Scientist: The target is dihydroneopterin aldolase from Methanopyrus kandleri: MKYFKRLSDRERAIFEAGITLGAIYHQFCGTPVSPGTAEEVAKCIERAALLQPCVIDARVEVDVSSEDTDNYGGYTEVSGRNLRVTIVTRCGEWEAVGKLEFIEELNYPLMWVEEIRRVEQ

The starting antibody Fv is: VH: EVQLVQSGAEVKKPGESLKISCKGSGYTFTDNFMGWVRQMPGKGLEWMGYIYPHLGWTRYSEKFKVQVTISADKSISTAYLQWSSLKASDTAMYYCARDRRPYEDILGFDVWGQGTLVTVSS VL: DIVMTQTPLSLSVTPGQPASISCRSSQSVVNPYGETFLHWYLQKPGQSPQLLIYEGSNRFSGVPDRFSGSGSGTDFTLKISRVEAEDVGVYYCMQTLMGLYTFGQGTKVEIK

Predicted structure:
């Protein structure tokens, strides 16, 4: 596409991993979730990710315990504390693995690129 | 050239376990997804699931999710399909197929194994 | 799951005549960016399936130009301009959108 001519395939794979993680975080945080619905919500997020450019696979976990739902009618919401995402992007011969995870020592839902590798066509 | 060579035909009884294999050669095994497809006698093709060997990630069709286990051994470029307890209804031909999943090029199964016939009867 | 429906399920063709096979999906197999997640396979008698057409309209390497694919959204067509004896077998469409794959029922093509 003409809009990405300034990026190498490696740079594009990294960009698409990052933007997809950011989009998932901002689009799905606040979504009502319970222990009984967490798996379905996670699968929905995975399917949404797989519609994005360069995304070839995705794994999402939403960790909901009964303590998180304390007296709110048995539910809570998707948040940076309970959302874990891994995204695989591939553009040309380049693959990136992006992650979103709450890091306890940082007290922060961190997004980063964990792996960048060249793959055979 | 790229080849997928599957293990030989199996004749089993209900309740027995089974692990069939698919060895890939002529390409980088860990760079490609591997799918498994069932074909019951006289019937069409059914997608069972895949593995991405680099990460060990699997995804299953809901129909097969609890019935089989897909795995791989990267060191010998081999994918596996495994049952803990076979049923007569598992009698079918099983194919492995390479799935490149490149964003810009070929999506779907471009190379197929020769198939492994599994017969389950008392 | 996305359901793939092929028509006809069986087709008997005089050699040299055209053949057309339809594949309809229960929802679009084209993503928001215009990419098509629809592929066609041929399984000749006694053989493994082989890729014919990928991404709706692209012929795979070594596939004769008498095979063509077309369509968009939910409706796709595989055409054989002049059927030959070697084209006998069962044709399948398959969708690969969102990592959960589905085959059509298959269309058996025979020579009459």
């Amino acid at each position: 596409m003409k809009y990405f001519k300034r990026l190498s395939d490696r740079e594009r794979a990294i960009f698409e991993a990052g933007i997809t993680l950011g989009a998932i975080y901002h689009q799905f945080c606040g979504t009502p979730v319970s222990p009984g619905t967490a798996e379905e919500v996670a699968k929905c997020i995975e399917r949404a990710a797989l519609l994005q450019p360069c995304v070839i696979d995705a794994r999402v976990e939403v960790d909901v315990s009964s303590e998180d739902t304390d007296n709110y009618g048995g539910y809570t919401e998707v948040s940076g504390r309970n959302l874990r995402v891994t995204i695989v992007t591939r553009c040309g011969e380049w693959e990136a693995v992006g992650k979103l995870e709450f890091i306890e020592e940082l007290n922060y839902p961190l997004m980063w690129v964990e792996e960048i590798r060249r793959v055979e066509q | 050239e790229v080849q997928l060579v599957q293990s030989g035909a199996e004749v089993k009884k209900p309740g027995e376990s089974l692990k069939i294999s698919c060895k890939g050669s002529g390409y980088t095994f860990t760079d490609n997804f591997m799918g498994w497809v069932r074909q019951m006698p006289g019937k069409g093709l059914e997608w069972m699931g895949y593995i991405y060997p680099h990460l060990g990630w699997t995804r299953y069709s809901e129909k097969f999710k609890v019935q089989v286990t897909i795995s791989a051994d990267k060191s010998i470029s081999t994918a596996y399909l495994q049952w803990s307890s076979l049923k007569a209804s598992d009698t079918a031909m099983y194919y492995c197929a390479r799935d490149r999943r490149p964003y810009e090029d070929i999506l779907g199964f471009d190379v197929w194994g020769q198939g492994t016939l599994v017969t389950v009867s008392s | 799951d996305i359901v793939m429906t092929q028509t006809p399920l069986s087709l008997s063709v005089t050699p040299g005549q055209p053949a057309s096979i339809s594949c309809r999906s229960s929802q679009s197999v084209v993503n928001p960016y215009g990419e098509t997640f629809l592929h066609w396979y041929l399984q000749k008698p006694g053989q493994s399936p082989q890729l014919l057409i990928y991404e709706g309209s692209n012929r795979f390497s070594g596939v004769p130009d008498r095979f063509s694919g077309s369509g968009s959204g939910t409706d796709f067509t595989l055409k054989i301009s002049r059927v030959e004896a070697e084209d006998v077998g069962v044709y399948y469409c398959m969708q690969t959108l969102m990592g959960l794959y589905t085959f059509g029922q298959g269309t058996k093509v025979e020579i009459k």

Where does it sit?

Colleague: The heavy chain covers target strands carrying I56, D57, R59, R90, E95 and R117, and reaches the tail at E120. The light chain lies against target helix residues R47, L50 and L51 and the following loop. Every structure and outcome here is computed, and none is measured. Numbering is sequential along each chain. Antibody residues are always called heavy or light, and the rest belong to the target.

Scientist: Take heavy N32Y and heavy F33H in CDR-H1. The asparagine has no stable contact, and the phenylalanine rests against target I56 and D57. How would you describe the impact on binding?

Colleague: Positive, by prediction, so this mutant becomes the reference. Heavy H33 hydrogen-bonds to D57, while heavy Y32 grazes E120 and Q121. A polar ring plausibly suits a carboxylate better than phenylalanine does, though either mutation could be responsible.

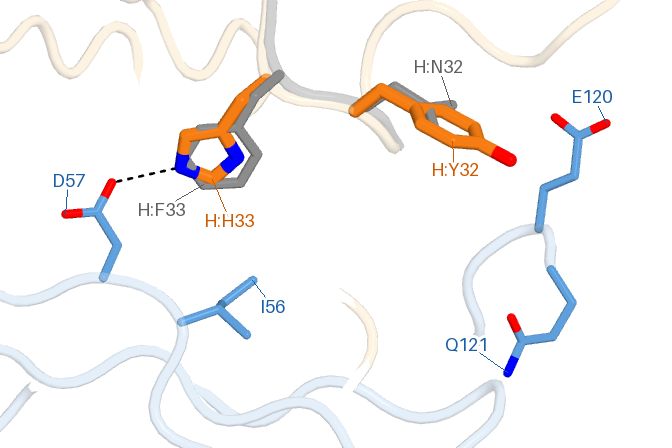
Heavy F33H and N32Y beside target I56, D57, E120 and Q121, with old side chains gray, new ones orange and target residues blue. The close-ups each come from a single predicted structure, whose polar contacts are dashed; the discussion ignores those that don't recur across predictions.

Scientist: Heavy R100 in CDR-H3 brushes target Q121, and light L100 in CDR-L3 brushes R47. Give a verdict on heavy R100Y with light L100Q: tighter, looser or the same?

Colleague: Predicted to be about the same, so the reference stays. The tyrosine lies against R90 and Q121 and hydrogen-bonds to the E120 backbone, while the glutamine remains marginal. The added contacts bring no evident gain.

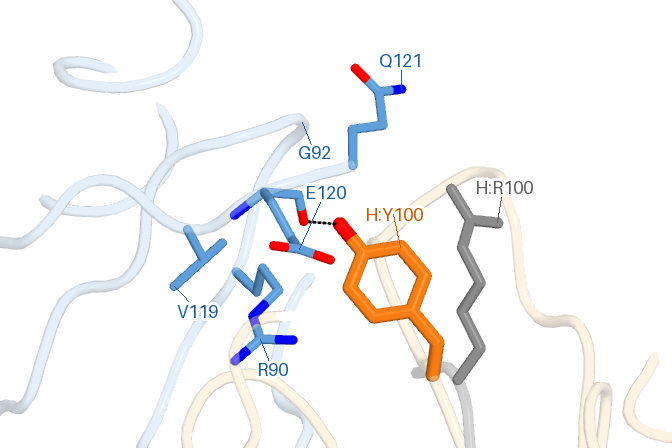
Heavy R100Y near target R90, E120 and Q121.

Scientist: Pair heavy R100Y instead with heavy I106R, replacing a CDR-H3 isoleucine that has no lasting contact. Is that likely to be harmful?

Colleague: No, it is predicted to be neutral, and neither is kept. The tyrosine hydrogen-bonds to target Q121 and the arginine to the V55 backbone. Such bonds may only repay the cost of displacing water.

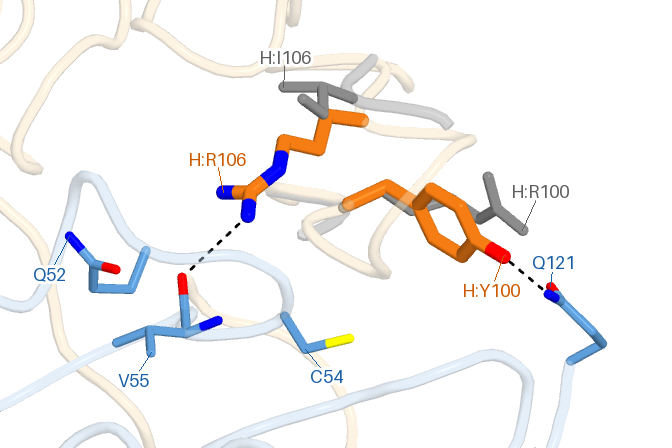
Heavy R100Y and I106R near target Q52, C54, V55 and Q121.

Scientist: Heavy H33I with heavy R100S replaces the histidine bonded to target D57 and the arginine near Q121. What is the impact?

Colleague: Strongly negative in the prediction, so the reference holds. No reliable pose emerges from which to read contacts. Isoleucine's side chain cannot hydrogen-bond to D57, which may matter, but the serine could contribute too.

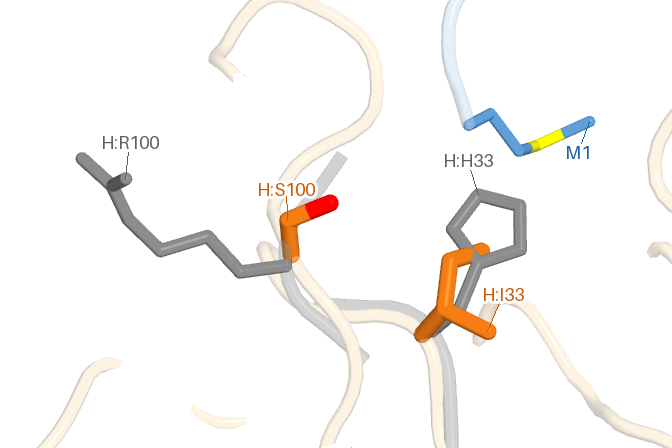
Heavy H33I and R100S with target M1, the old binder laid onto the new pose.

Scientist: In CDR-H3, heavy R101 rests on target I56 and bonds to its backbone. Heavy E104 bonds to the G92 backbone, near the similarly charged D9. Are heavy R101P and E104S together tighter, looser or the same?

Colleague: Slightly looser, as modelled, and not retained. Proline sits against I56 and R90 without the hydrogen bond, and serine skims Q121. Heavy Y103 leaves P53 and C54 for R90, suggesting a somewhat less suitable loop arrangement.

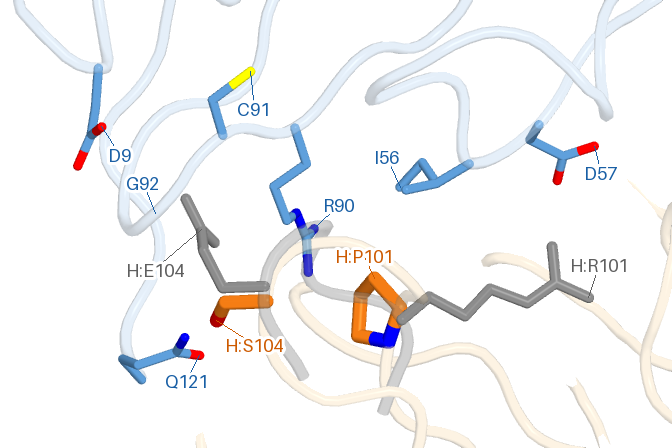
Heavy R101P and E104S near target D9, I56, R90 and G92.

Scientist: The backbone of heavy T30 in CDR-H1 bonds to target R117. Light Y33 in CDR-L1 bonds to Q52 and leans on P53. Is heavy T30Q with light Y33N likely to hurt?

Colleague: Yes, a slight loss is predicted, so both are dropped. The glutamine only grazes R117, and the asparagine M1 and P53. Losing the ring's packing against proline is one possible cause.

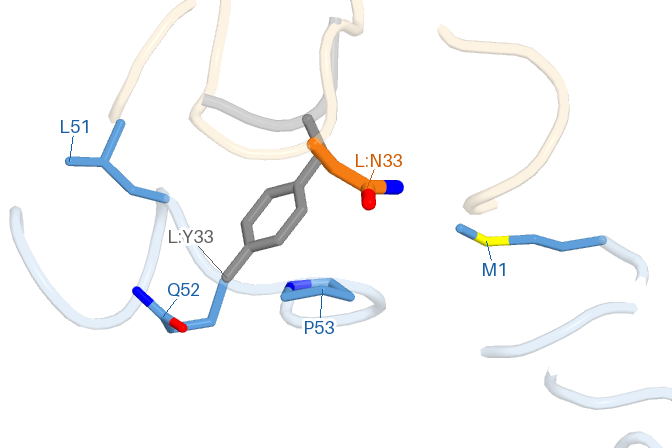
Light Y33N near target M1, L51, Q52 and P53.

Scientist: Heavy G26 in CDR-H1 has no regular partner. Heavy R59 in CDR-H2 forms salt bridges with target E46 and D57 and bonds to the A58 backbone. How would you describe the impact of heavy G26M with heavy R59Y?

Colleague: Negligible, by prediction, leaving the reference unchanged. Methionine finds no partner either, and tyrosine just reaches target R47 and R59. Heavy Y50 gains a hydrogen bond to target R59, and the two arginines no longer repel, perhaps offsetting the lost bridges.

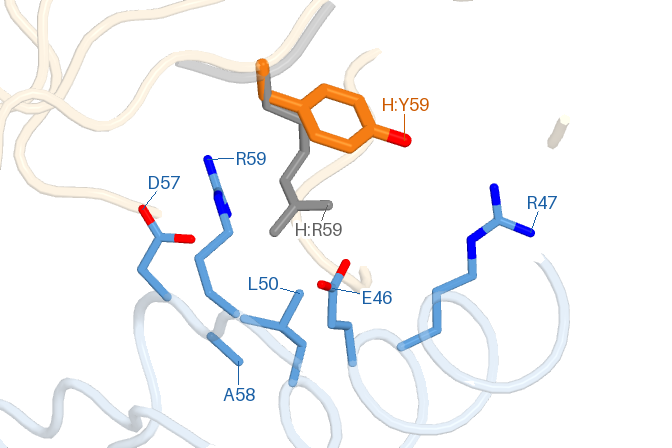
Heavy R59Y near target E46, R47, D57 and R59.

Scientist: Heavy E104Y changes the glutamate by target D9 and G92, and light Y33V the tyrosine on Q52 and P53. Your verdict?

Colleague: About the same computed binding, so neither is adopted. Heavy Y104 hydrogen-bonds to D9 and fits against D9, C91 and G92. Valine loses the Q52 bond but still covers P53, hinting that nonpolar contact matters more there.

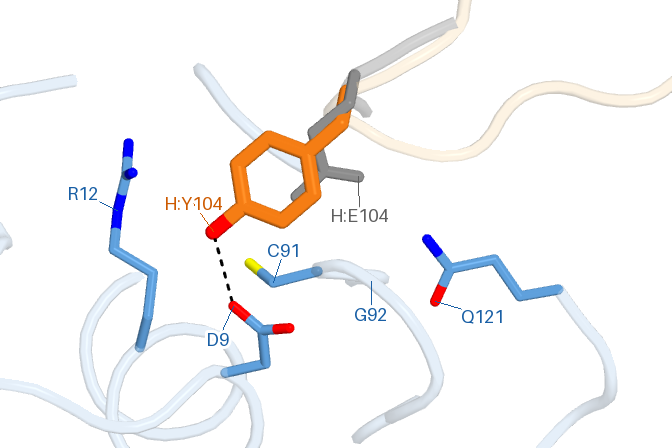
Heavy E104Y near target D9, C91 and G92.

Scientist: Heavy E104M replaces that same glutamate, and light P32Y a CDR-L1 proline that skims target L51. Is the pair likely to be harmful?

Colleague: No, it is expected to be neutral, and the reference stands. Methionine makes no stable contact, and tyrosine only brushes L51, Q52 and P53. The glutamate's bond to G92 seems dispensable.

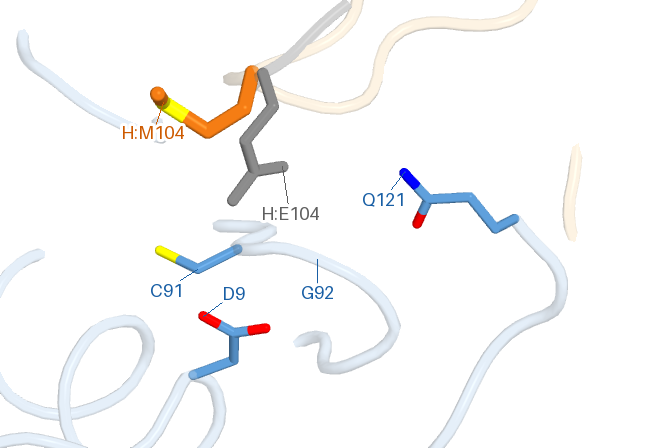
Heavy E104M with target D9, C91, G92 and Q121.

Scientist: Heavy T30 and, in CDR-H2, heavy T58 bond through their backbones to target R117 and R59 respectively. What impact do heavy T30S and T58Q have?

Colleague: A negligible one in the prediction, so neither carries forward. Glutamine keeps its backbone bond, which needs no particular side chain. Serine merely grazes R117, suggesting that the bond there contributes little.

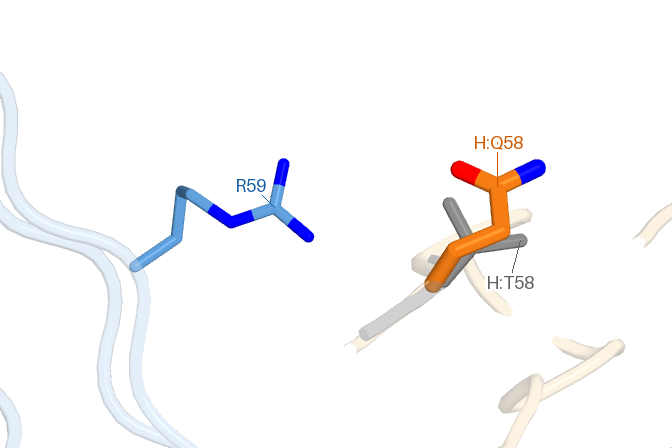
Heavy T58Q beside target R59.

Scientist: Heavy H54 in CDR-H2 presses against target E115 and R117 and bonds to both. Heavy Y103 in CDR-H3 covers P53 and C54. Is heavy H54Y with heavy Y103S tighter, looser or the same?

Colleague: Much the same, as modelled, and the reference stays. Heavy Y54 preserves the packing and the E115 bond, while serine only skims R90. New bonds from heavy R100 to the G92 and E120 backbones may compensate for the missing ring.

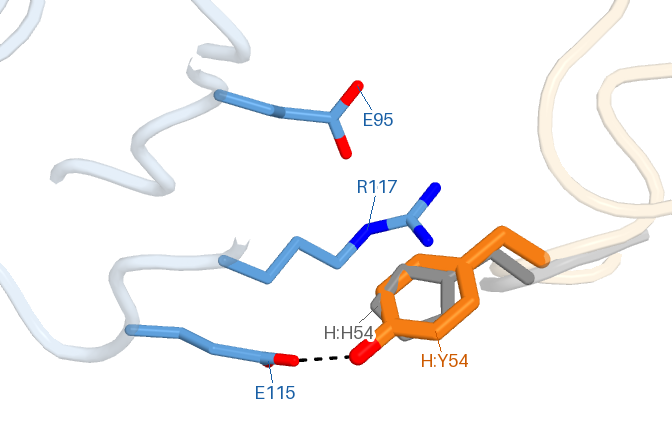
Heavy H54Y near target E95, E115 and R117.

Scientist: Heavy Y32N removes the ring grazing target E120 and Q121, and heavy R101G the side chain holding I56. Is that likely to harm binding?

Colleague: Yes, the predicted loss is large, and both are discarded. Neither new residue keeps a stable contact, and heavy T28 loses a hydrogen bond and packing at E120. Glycine gives up the I56 packing that proline preserved and may loosen the loop, though its effect is not isolated.

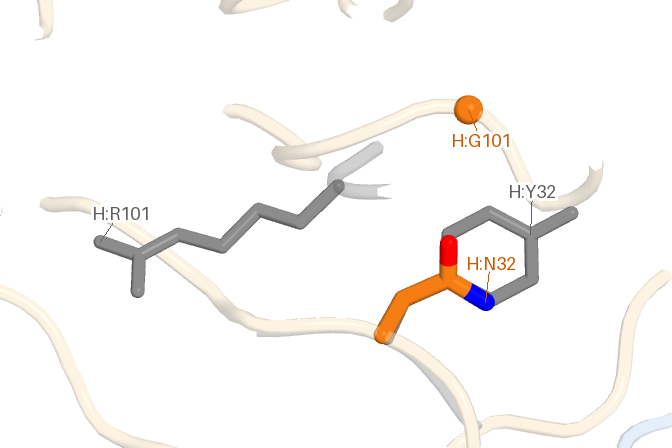
Heavy R101G and Y32N, the old binder laid onto the new pose, with no target residue close enough to draw.

Scientist: Heavy D99 in CDR-H3 has no persistent contact. How would you describe heavy D99E combined with heavy E104S, at the glutamate by target D9 and G92?

Colleague: Negligible in its predicted effect, so the reference remains. Neither new residue settles on the target. Tyrosine, methionine and serine at heavy 104 all appear in neutral mutants, so that position looks permissive.

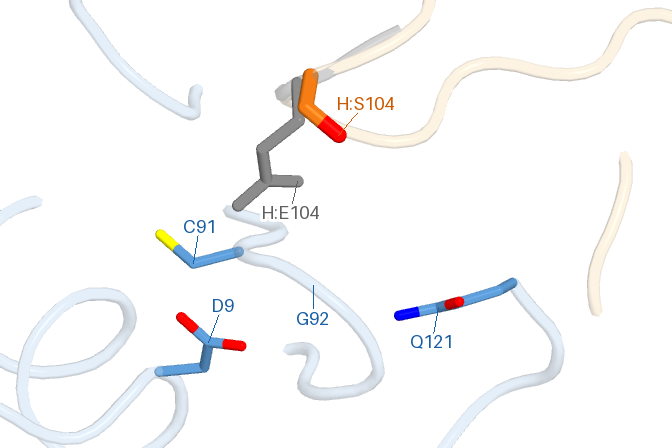
Heavy E104S with target D9, C91, G92 and Q121.

Scientist: In CDR-H3, heavy P102 just reaches target R90, and heavy I106 has no steady partner. Give a verdict on heavy P102S with heavy I106R.

Colleague: Tighter, by prediction, and this becomes the reference. Serine settles against R90, while arginine brushes C54 and V55. Removing proline may let the loop fit better. Heavy I106R is neutral alongside heavy R100Y, which points toward the serine or the combination without settling it.

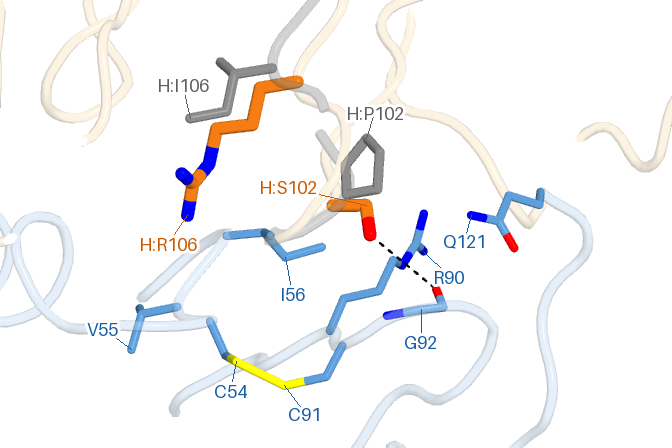
Heavy P102S and I106R near target C54, V55 and R90.

Scientist: Heavy R100 now rests on target Q121, while heavy L107, also in CDR-H3, lacks a stable contact. Is heavy R100Y with heavy L107K likely to be harmful?

Colleague: No, it is predicted to be beneficial, and both join the reference. Tyrosine lies on Q121 and bonds to the G92 backbone. The lysine and heavy D105 bond to Q121, heavy S102 bonds to the R90 backbone, and heavy Y103 meets C91, although heavy T28 releases E120. The gain may come from CDR-H3 seating better as a whole.

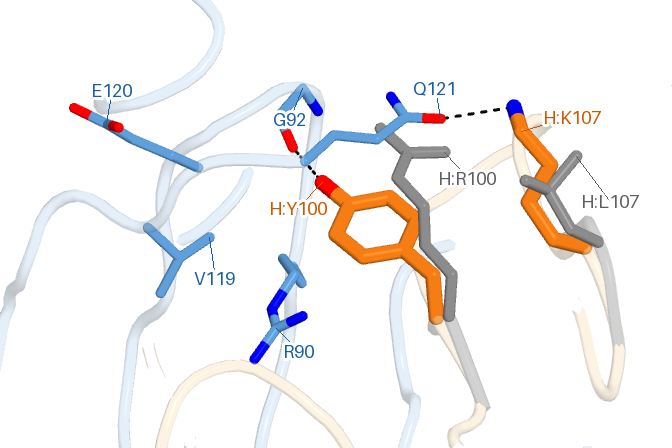
Heavy R100Y and L107K near target R90, G92, E120 and Q121.

Scientist: Heavy R101 now holds target I56, forms a salt bridge with D57 and bonds through its backbone to R90. Heavy S102 bonds to the R90 and G92 backbones. What is the impact of heavy R101I with heavy S102D?

Colleague: Strongly negative, as computed, so the reference holds. Isoleucine lies against I56 and R90 without the polar links, aspartate only skims G92 and Q121, and heavy Y100 and Y103 lose hydrogen bonds. Packing alone apparently cannot replace that network.

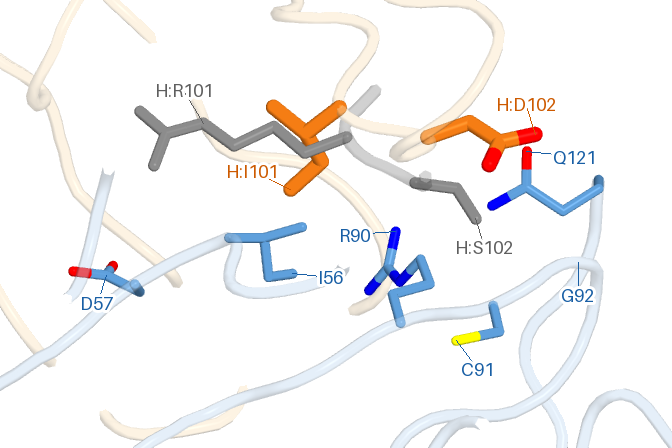
Heavy R101I and S102D near target I56, D57, R90 and G92.

Scientist: Heavy W57 in CDR-H2 spans target D57, A58, R59, T86 and V88, and heavy K107 bonds to Q121. Is heavy W57F with heavy K107T tighter, looser or the same?

Colleague: Predicted to be about the same, and not kept. Phenylalanine still covers target R59 and T86, while threonine grazes Q121. A smaller ring may suffice, and a regained bond from heavy T28 to E120 may offset losing the lysine's.

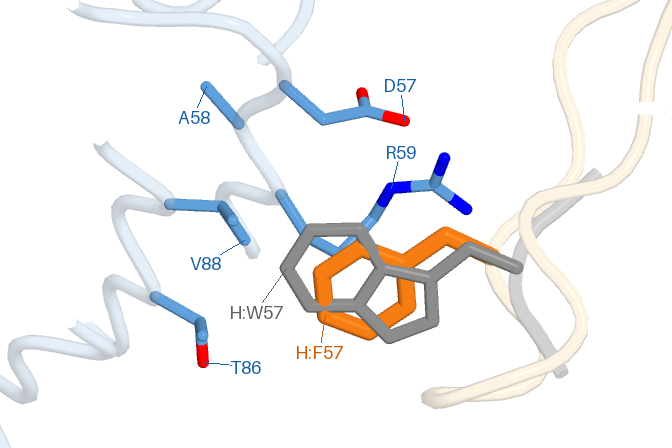
Heavy W57F near target D57, A58, R59, T86 and V88.

Scientist: Heavy Y50 in CDR-H2 rests on target D57 and hydrogen-bonds to it. Light N31 in CDR-L1 brushes L51. Is heavy Y50R with light N31F likely to hurt?

Colleague: Yes, severely in the prediction, so neither stays. Arginine forms a salt bridge with D57, and phenylalanine covers L51, Q52 and P53. But heavy R101 loses its own D57 bridge, and heavy S102 its bonds to R90 and G92. The added arginine may compete for an acid that is already well served.

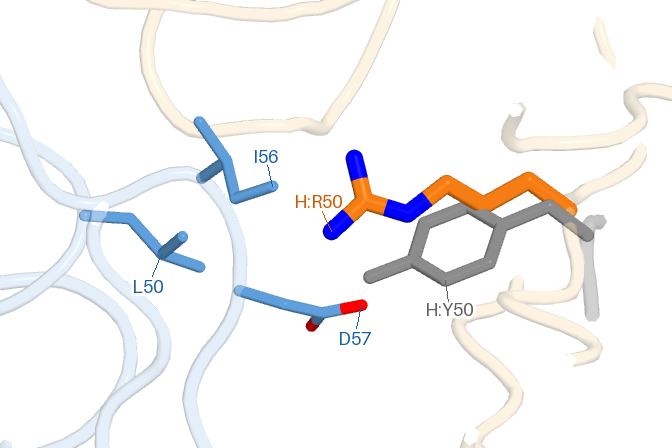
Heavy Y50R near target L50, I56 and D57.

Scientist: Heavy D31 in CDR-H1 forms a salt bridge with target R117, touches V119 and hydrogen-bonds with R90 and E120. Heavy H33 bonds to D57. How would you describe heavy D31W with heavy H33R?

Colleague: Strongly negative for predicted binding, so the reference stands. Tryptophan spreads over R90, E93, W94, E95, R117 and V119 but forfeits the salt bridge. Arginine bonds to the I56 backbone instead of D57, while heavy R101 loses that backbone bond. Either bulky residue may be displacing well-matched polar contacts.

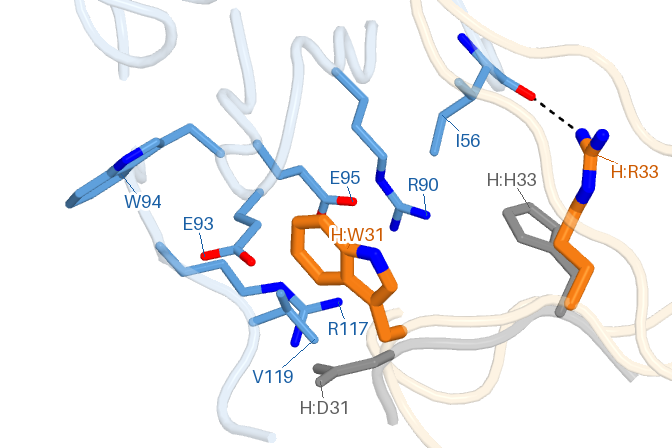
Heavy D31W and H33R near target I56, R90, E95, R117 and V119.

Scientist: Which design ranks best overall?

Colleague: The one with heavy N32Y, F33H, R100Y, P102S, I106R and L107K. It has a confidently modelled interface and far better predicted binding than the start. Its sequence is: VH: EVQLVQSGAEVKKPGESLKISCKGSGYTFTDYHMGWVRQMPGKGLEWMGYIYPHLGWTRYSEKFKVQVTISADKSISTAYLQWSSLKASDTAMYYCARDYRSYEDRKGFDVWGQGTLVTVSS VL: DIVMTQTPLSLSVTPGQPASISCRSSQSVVNPYGETFLHWYLQKPGQSPQLLIYEGSNRFSGVPDRFSGSGSGTDFTLKISRVEAEDVGVYYCMQTLMGLYTFGQGTKVEIK

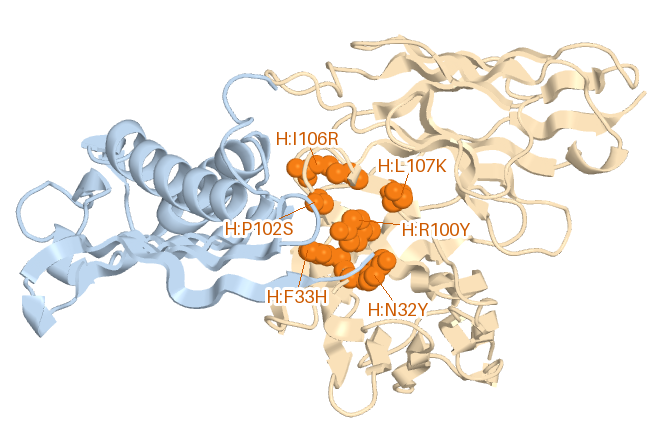
The final complex, with the target pale blue, the binder pale orange and side chains that differ from the start as orange spheres.

Scientist: What does this target want from a binder?

Colleague: The predictions favor well-placed polar partners around target I56 and D57: histidine at heavy 33, tyrosine at heavy 50 and arginine at heavy 101. They favor a small hydrogen-bond donor at heavy 102, against the R90 and G92 backbones, in a loop with tyrosine at heavy 100 and polar residues reaching V55 and Q121. An acid at heavy 31 and polar rings at heavy 52 and 54 meet the charged patch around R117. An aromatic at heavy 57 covers the strands, while light L97, light M98 and a side chain with nonpolar surface at light 33 cover L51 and P53.

Heavy 104 appears flexible in what it accepts. The predictions argue against replacing heavy R101, crowding more arginines around D57, or trading the central hydrogen bonds for hydrophobic bulk. Because the mutations come in pairs, each preference at a single position remains an inference.